The target is an archaeal VapC family toxin from a type II toxin-antitoxin system.

Target sequence: MKKIMRFIDTNILVHAFTFGPRKGACVEVLKGDECFVSSPLILSELFSTLFRITKNKQFCHSIITELIRNTQFSFVSIDKNIAFEAVSHMNKYDLHFNDACHYATAVACGCEAIVSYDKDFDGMPLKRIEP

Starting minibinder sequence: DPEIERVTRELFRLNLEAEGPEGERLMKRMIRTHGGIIKAAYRAYELGDEEAARELERLLREFARLAEEMRRVIAR

Backbone model:
């Protein structure tokens, strides 16, 4: 691919679809002409968080469906190889398992950065950027 | 369901653009109305429920009204 690929962490999506001070910045990330890498794990985390905030299953379902249909997003399964790398990252960088899976996926796909407000991704070869 | 897909995409777009307390209030109403549309459409299209079909038409009109109001709020 000739386009920039970035891994989009769950918190960016949550802010984009909810009301708060970070909404505008996160929406601007999504409006770019970039390709985004994500995973079913991100979608699971997003659904859980949006449901907790909105208490509306139909809305959450609709957001997930529209993201799956959005051609800017490449959804990558967490296979056995990515899972092995995630366990290594947990130990080496003291990451929670879900974050380790996100990082391993981003690396496996050749992402240029992880877009996230979570500073737990700092100090690692793949850079964290904020909106 | 092209009409249902259209209102869902509209909700998605307006959610991304909406800001502020008035936008949030309208979005909550739009989300509720959209949920009703999904439920009514299933009953009307899959179960042949004529009462649900009339409810669906009412909800689609309400959604259109709310969407127009939201677009005005966003334009400010």
């Amino acid at each position: 691919m000739k386009k920039i690929m970035r891994f989009i962490d769950t918190n960016i999506l949550v802010h984009a679809f909810t009301f708060g001070p970070r909404k505008g910045a996160c929406v601007e990330v999504l409006k770019g002409d970039e390709c985004f890498v994500s995973s079913p794990l991100i979608l699971s985390e997003l659904f859980s968080t949006l449901f907790r905030i909105t208490k509306n299953k139909q809305f959450c379902h609709s957001i997930i469906t529209e993201l799956i249909r959005n051609t800017q997003f490449s959804f990558v399964s967490i296979d056995k190889n990515i899972a092995f790398e995630a366990v290594s990252h947990m130990n080496k960088y003291d990451l929670h398992f879900n974050d380790a899976c996100h990082y391993a996926t981003a690396v496996a796909c050749g992402c240029e950065a992880i877009v996230s407000y979570d500073k737990d991704f700092d100090g690692m070869p793949l850079k964290r950027i904020e909106p | 369901d092209p009409e249902i897909e259209r209102v869902t995409r509209e909700l998605f777009r307006l959610n991304l653009e909406a800001e502020g307390p008035e936008g949030e209030r309208l979005m909550k109403r739009m989300i509720r109305t959209h949920g009703g549309i999904i439920k009514a459409a299933y009953r009307a299209y899959e179960l042949g429920d004529e009462e649900a079909a009339r409810e669906l038409e009412r909800l689609l009109r309400e959604f259109a009204r709310l969407a127009e109001e939201m677009r005005r709020v966003i334009a400010r």

All structures and effects on binding described here are computed, and none has been confirmed by experiment.

## Candidate 1: Asn15Asp

Problem: What does Asn15Asp, in the binder's first helix, do to the starting design, our initial reference?

Solution: Predicted binding is far weaker, with no reliable placement on the target. Asn15 lies against target Phe17 and Phe59 and hydrogen-bonds to the Phe17 backbone, while its own backbone bonds to target Lys23. Aspartate probably suffers from losing the amide donor and bringing charge between aromatic rings.

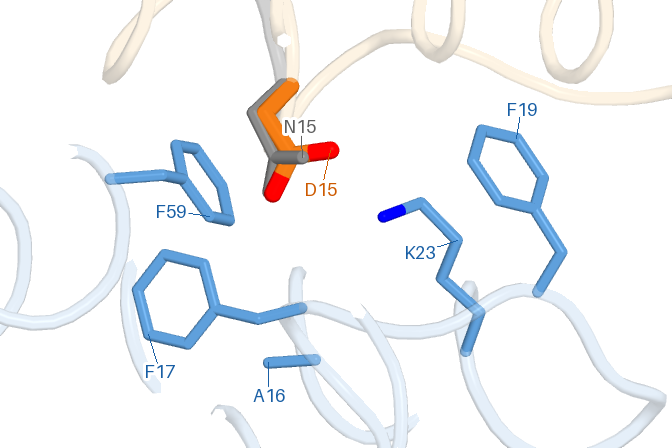
Asn15Asp near target Phe17, Lys23 and Phe59, with the old side chain gray, the new one orange and target residues blue. Here and below, any dashes link polar atoms that lie close in one sampled model; the description keeps to bonds found in a majority of the models.

## Candidate 2: Glu24Arg

Problem: Does reversing a charge in the second helix with Glu24Arg matter?

Solution: Predicted binding is about the same. Both side chains rest against target Phe19. Arginine adds a hydrogen bond to that residue's backbone, and binder Glu17 gains a salt bridge with target Lys31, yet these bring no net benefit. The reference stands.

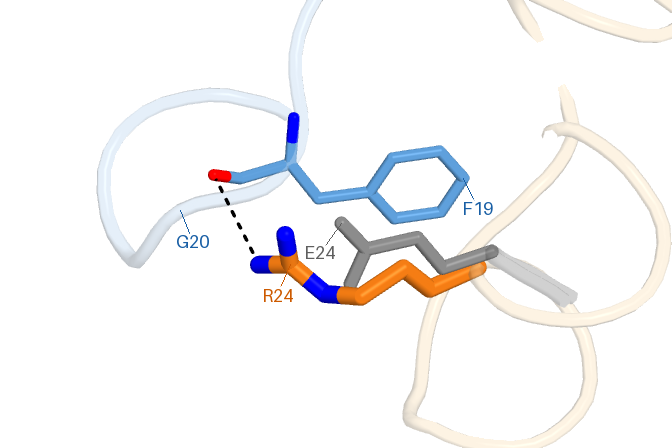
Glu24Arg beside target Phe19 and Gly20.

## Candidate 3: Ala18Lys

Problem: How does Ala18Lys, in the loop between these helices, fare?

Solution: The candidate is predicted to bind much more weakly. Ala18 sits against target Phe19, whereas the lysine version finds no dependable pose. A long, charged chain may not fit where a methyl group did.

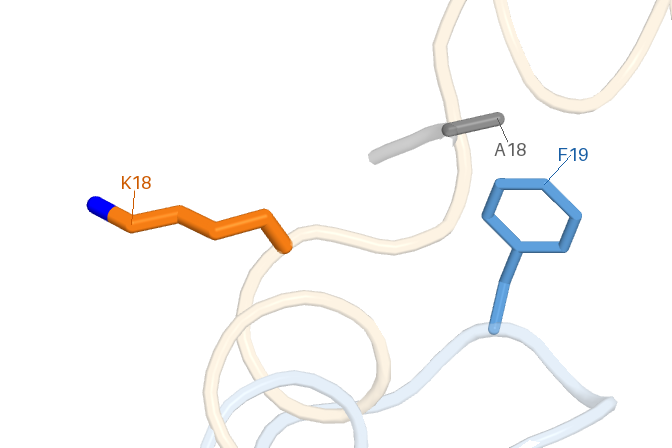
Ala18Lys, laid onto the reference pose, beside target Phe19.

## Candidate 4: Glu19Ala

Problem: What follows from shortening the next loop residue with Glu19Ala?

Solution: The edit is predicted to diminish binding sharply, leaving the pose uncertain. Binder Glu19 only grazes target Phe19 and Gly24, so its contacts do not explain the loss. The reference keeps glutamate.

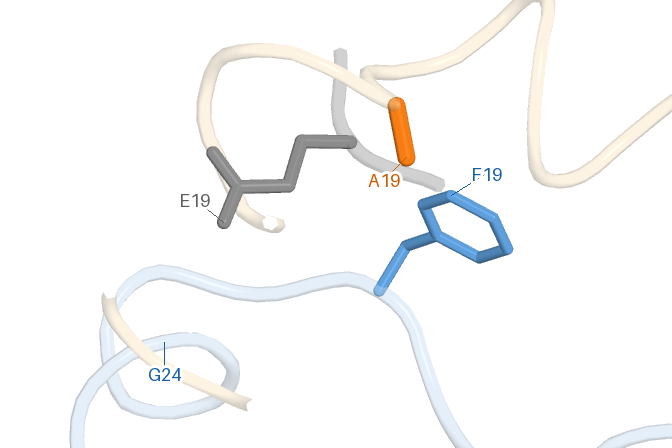
Glu19Ala, laid onto the reference pose, near target Phe19 and Gly24.

## Candidate 5: Ala18Val

Problem: What does the modest enlargement Ala18Val do to the loop?

Solution: Predicted binding is weaker. Valine meets target Phe19 just as alanine does, with no new partner. Together with the lysine result, this suggests that space here is limited.

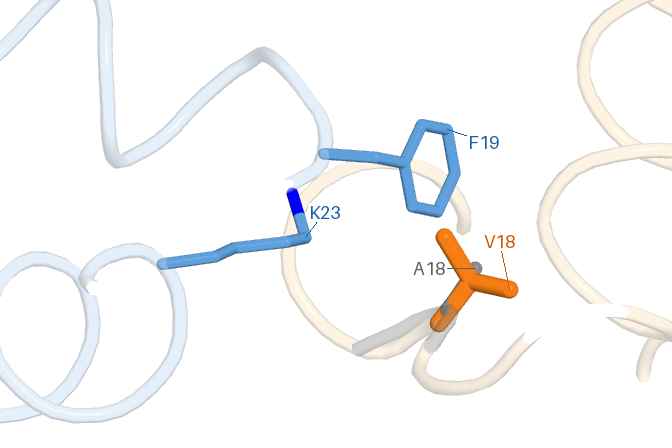
Ala18Val near target Phe19 and Lys23.

## Candidate 6: Glu19Val

Problem: How does the loop respond to a branched hydrophobic residue, Glu19Val?

Solution: This candidate is predicted to bind far more weakly, and its placement is unreliable. Glutamate's faint contacts with target Phe19 and Gly24 again explain little. The loop itself may need a polar residue here.

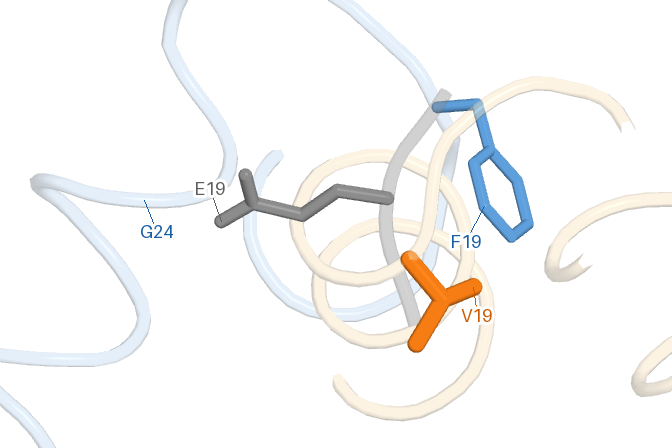
Glu19Val, laid onto the reference pose, near target Phe19 and Gly24.

## Candidate 7: Glu17Ala

Problem: What happens when Glu17Ala removes a charge at the end of the first helix?

Solution: The edit is predicted to boost binding and enters the reference. Neither side chain makes lasting contact with the target, so the cause is unclear. Alanine favors helices and may steady this one beside the loop.

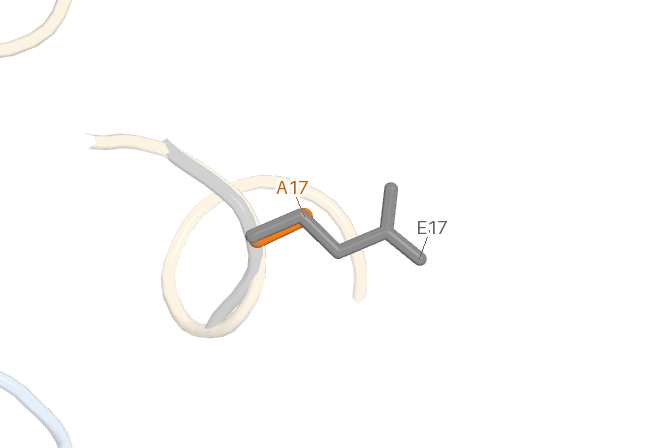
Glu17Ala, with no target residue close enough to be drawn.

## Candidate 8: Gly35Ser

Problem: What comes of adding a side chain to the second helix with Gly35Ser?

Solution: The candidate is predicted to bind more tightly. Glycine hardly reaches target Gln58, while serine nestles against it and forms a hydrogen bond. A small hydroxyl seems well matched to this nearby amide. The reference now carries Glu17Ala + Gly35Ser.

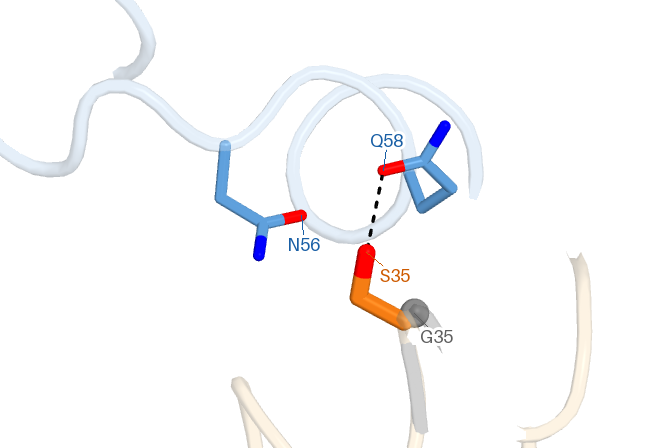
Gly35Ser near target Asn56 and Gln58.

## Candidate 9: Leu16His

Problem: How does a polar ring in the first helix, Leu16His, affect binding?

Solution: Predicted binding is weaker, so leucine stays. Leu16 lies against target Ala16 and Phe17; histidine keeps Phe17 but trades Ala16 for Val27. Binder Phe12 gains target Phe59 and Ser62, which binder Asn15 and Thr8 respectively lose. Histidine probably suits this nonpolar patch less well.

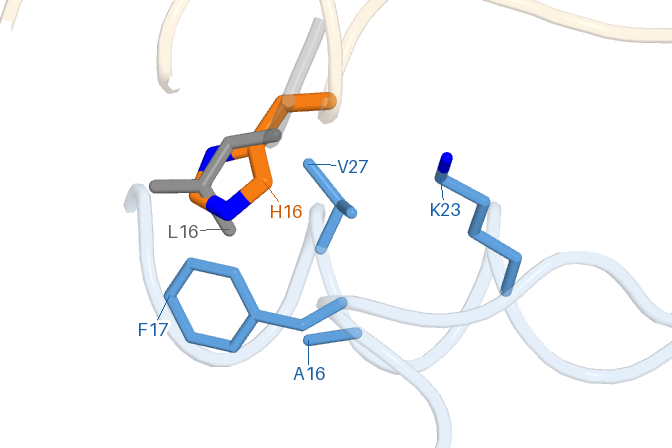
Leu16His among target Ala16, Phe17, Lys23 and Val27.

## Candidate 10: Pro2Ala

Problem: Does Pro2Ala, at the start of the first helix, make a difference?

Solution: Predicted binding is essentially unchanged, and the edit is not kept. Neither residue has a persistent contact with the target.

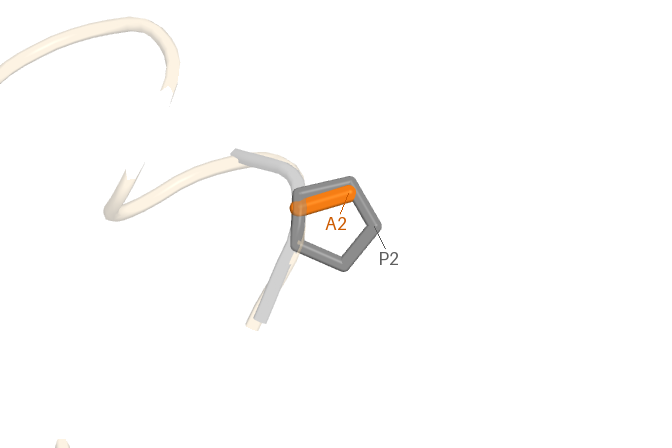
Pro2Ala, with no target residue near enough to be shown.

## Candidate 11: Gly23Phe

Problem: What does a large ring early in the second helix, Gly23Phe, do?

Solution: It is predicted to diminish binding greatly. Binder Gly23 just brushes target Phe19, but with phenylalanine the binder adopts a different pose, the ring meeting target Phe47, His61 and Ile64. The original arrangement probably has no room for it.

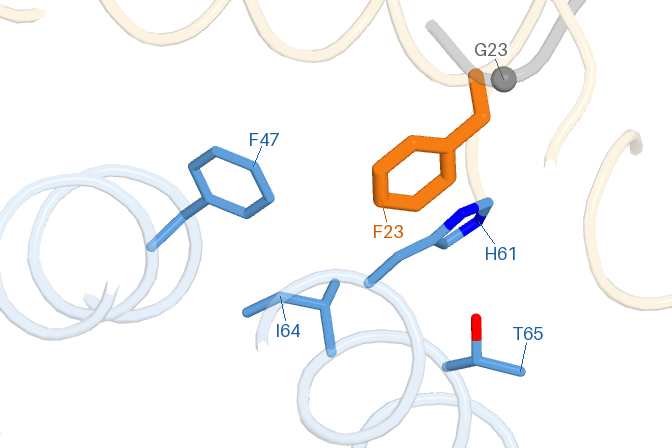
Gly23Phe near target Phe47, His61, Ile64 and Thr65, with the old binder laid onto the new pose.

## Candidate 12: Glu19Ser

Problem: How does a small polar loop residue, Glu19Ser, compare with the reference?

Solution: Predicted binding holds about level, and glutamate stays. Serine skims target Phe19 and loses the faint contact with Gly24. Set against alanine and valine, this suggests that polarity matters more than charge, although those were tried on an earlier reference.

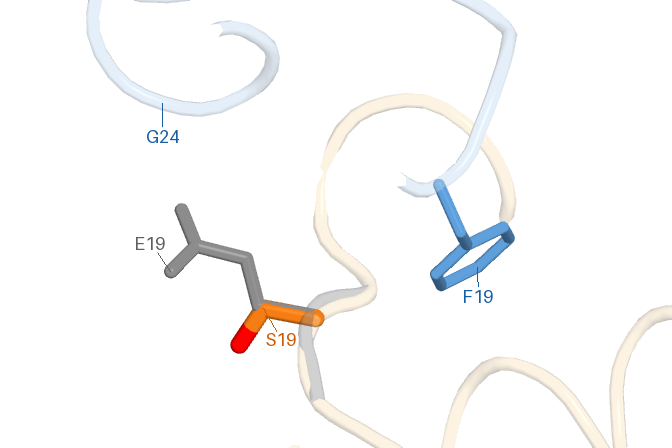
Glu19Ser near target Phe19 and Gly24.

## Candidate 13: Met27Leu

Problem: What is the effect of the hydrophobic swap Met27Leu in the second helix?

Solution: Predicted binding is much weaker. Both residues touch target Phe19, but other contacts shift. Binder Asn15 leaves target Phe59, binder Ile31 leaves target Asn56, and binder Ser35 moves its hydrogen bond from target Gln58 to Asn56. New contacts, binder Arg9 against target Glu66 and a hydrogen bond from Asn15 to target Lys23, do not compensate. Flexible, unbranched methionine may let the helices seat better.

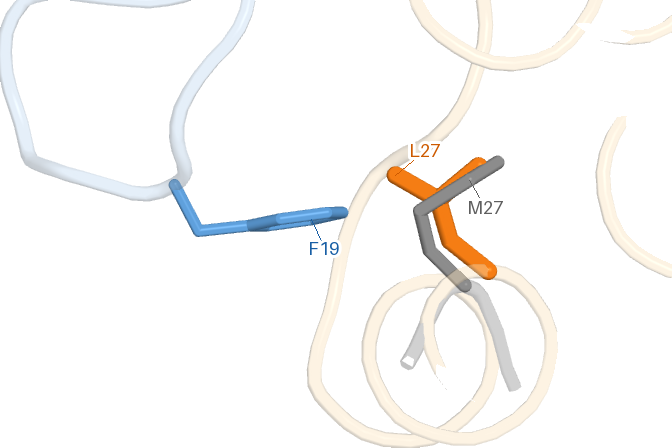
Met27Leu beside target Phe19.

## Candidate 14: Glu5Phe

Problem: What changes when Glu5Phe makes an acidic residue in the first helix aromatic?

Solution: Predicted binding scarcely moves. A salt bridge with target Arg69 gives way to glancing contacts with target Glu66 and Arg69, so the bridge appears dispensable. The reference stands.

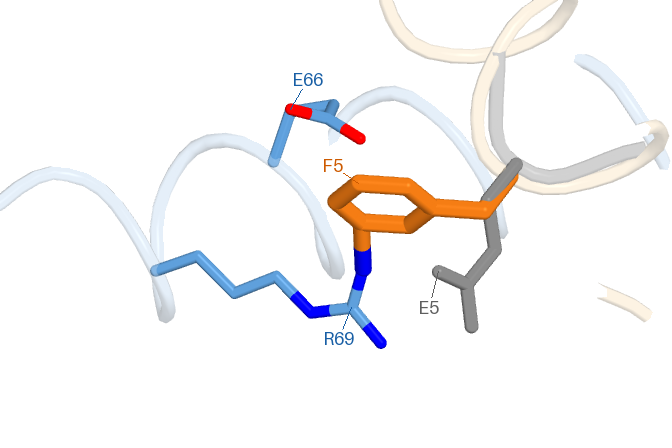
Glu5Phe near target Glu66 and Arg69.

## Candidate 15: Arg9Val

Problem: One turn along, what does removing a positive charge with Arg9Val do?

Solution: The candidate is predicted to bind about as tightly as the reference and is not adopted. Arg9 forms a salt bridge with target Glu66 but sits near the like-charged target Arg69; valine only grazes Glu66. Losing attraction and repulsion together may even out.

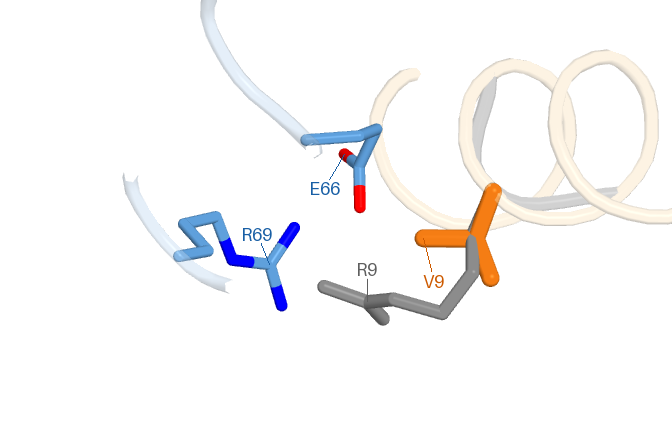
Arg9Val near target Glu66 and Arg69.

## Candidate 16: His34Tyr

Problem: How does exchanging rings in the second helix, His34Tyr, play out?

Solution: Predicted binding is stronger, and the edit joins the reference. Histidine hardly meets target Ser62, whereas tyrosine lies against both Ser62 and Gln58. Binder Thr8 also gains contact with target Glu66. The longer ring probably covers surface that histidine could not reach.

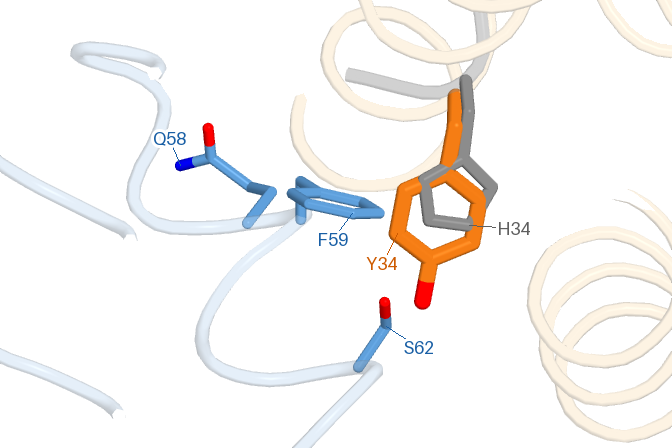
His34Tyr near target Gln58, Phe59 and Ser62.

## Candidate 17: Ala18Glu

Problem: What does an acidic residue in the loop, Ala18Glu, bring?

Solution: The edit is predicted to diminish binding severely. Glutamate forms a salt bridge with target Lys23 but gives up alanine's contact with target Phe19, which binder Met27 also loses. As with lysine and valine, a larger side chain seems to disturb the fit around that ring.

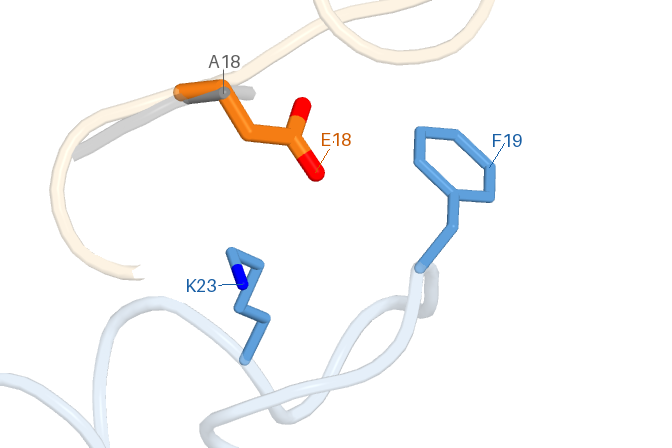
Ala18Glu near target Phe19 and Lys23.

## What the predictions favor

The best design carries Glu17Ala + His34Tyr + Gly35Ser. It has a confidently modelled interface and is predicted to bind far more tightly than the starting design.

Final sequence: DPEIERVTRELFRLNLAAEGPEGERLMKRMIRTYSGIIKAAYRAYELGDEEAARELERLLREFARLAEEMRRVIAR

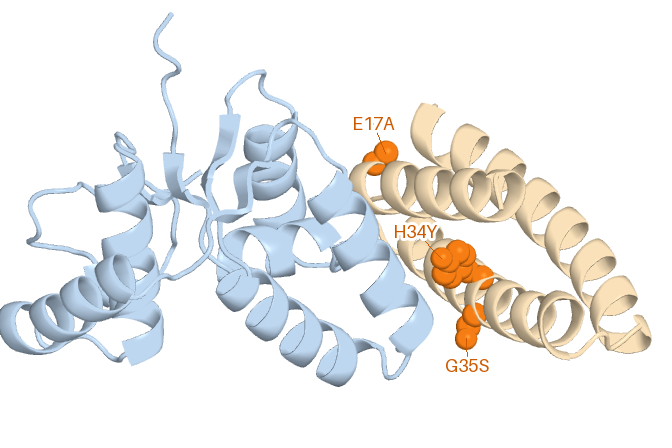
The final complex, with the target pale blue, the binder pale orange and side chains that differ from the start as orange spheres.

The predictions favor a binder that covers the target's Phe17, Phe19 and Phe59. Around Phe17 and Phe59, they prefer the neutral amide of binder Asn15 and nonpolar Leu16. Binder Leu11, Phe12 and Ile31 also line this area, though they were never varied. Around target Phe19, they favor small residues at binder positions 18 and 23 and methionine at 27, while position 24 accepts either charge.

Target Gln58 and Ser62 appear to reward a tyrosine at binder position 34 and a small hydrogen-bonding serine at 35. At the margins, the predictions favor alanine at binder position 17 and a polar residue at 19.

The things to avoid are negative charge at binder position 15, histidine at 16, bulk at 18 or 23, nonpolar residues at 19 and leucine at 27. Salt bridges are a poor guide here: removing those to target Glu66 or Arg69 leaves predicted binding about level, and gaining one to target Lys23 does not make up for lost contact with target Phe19.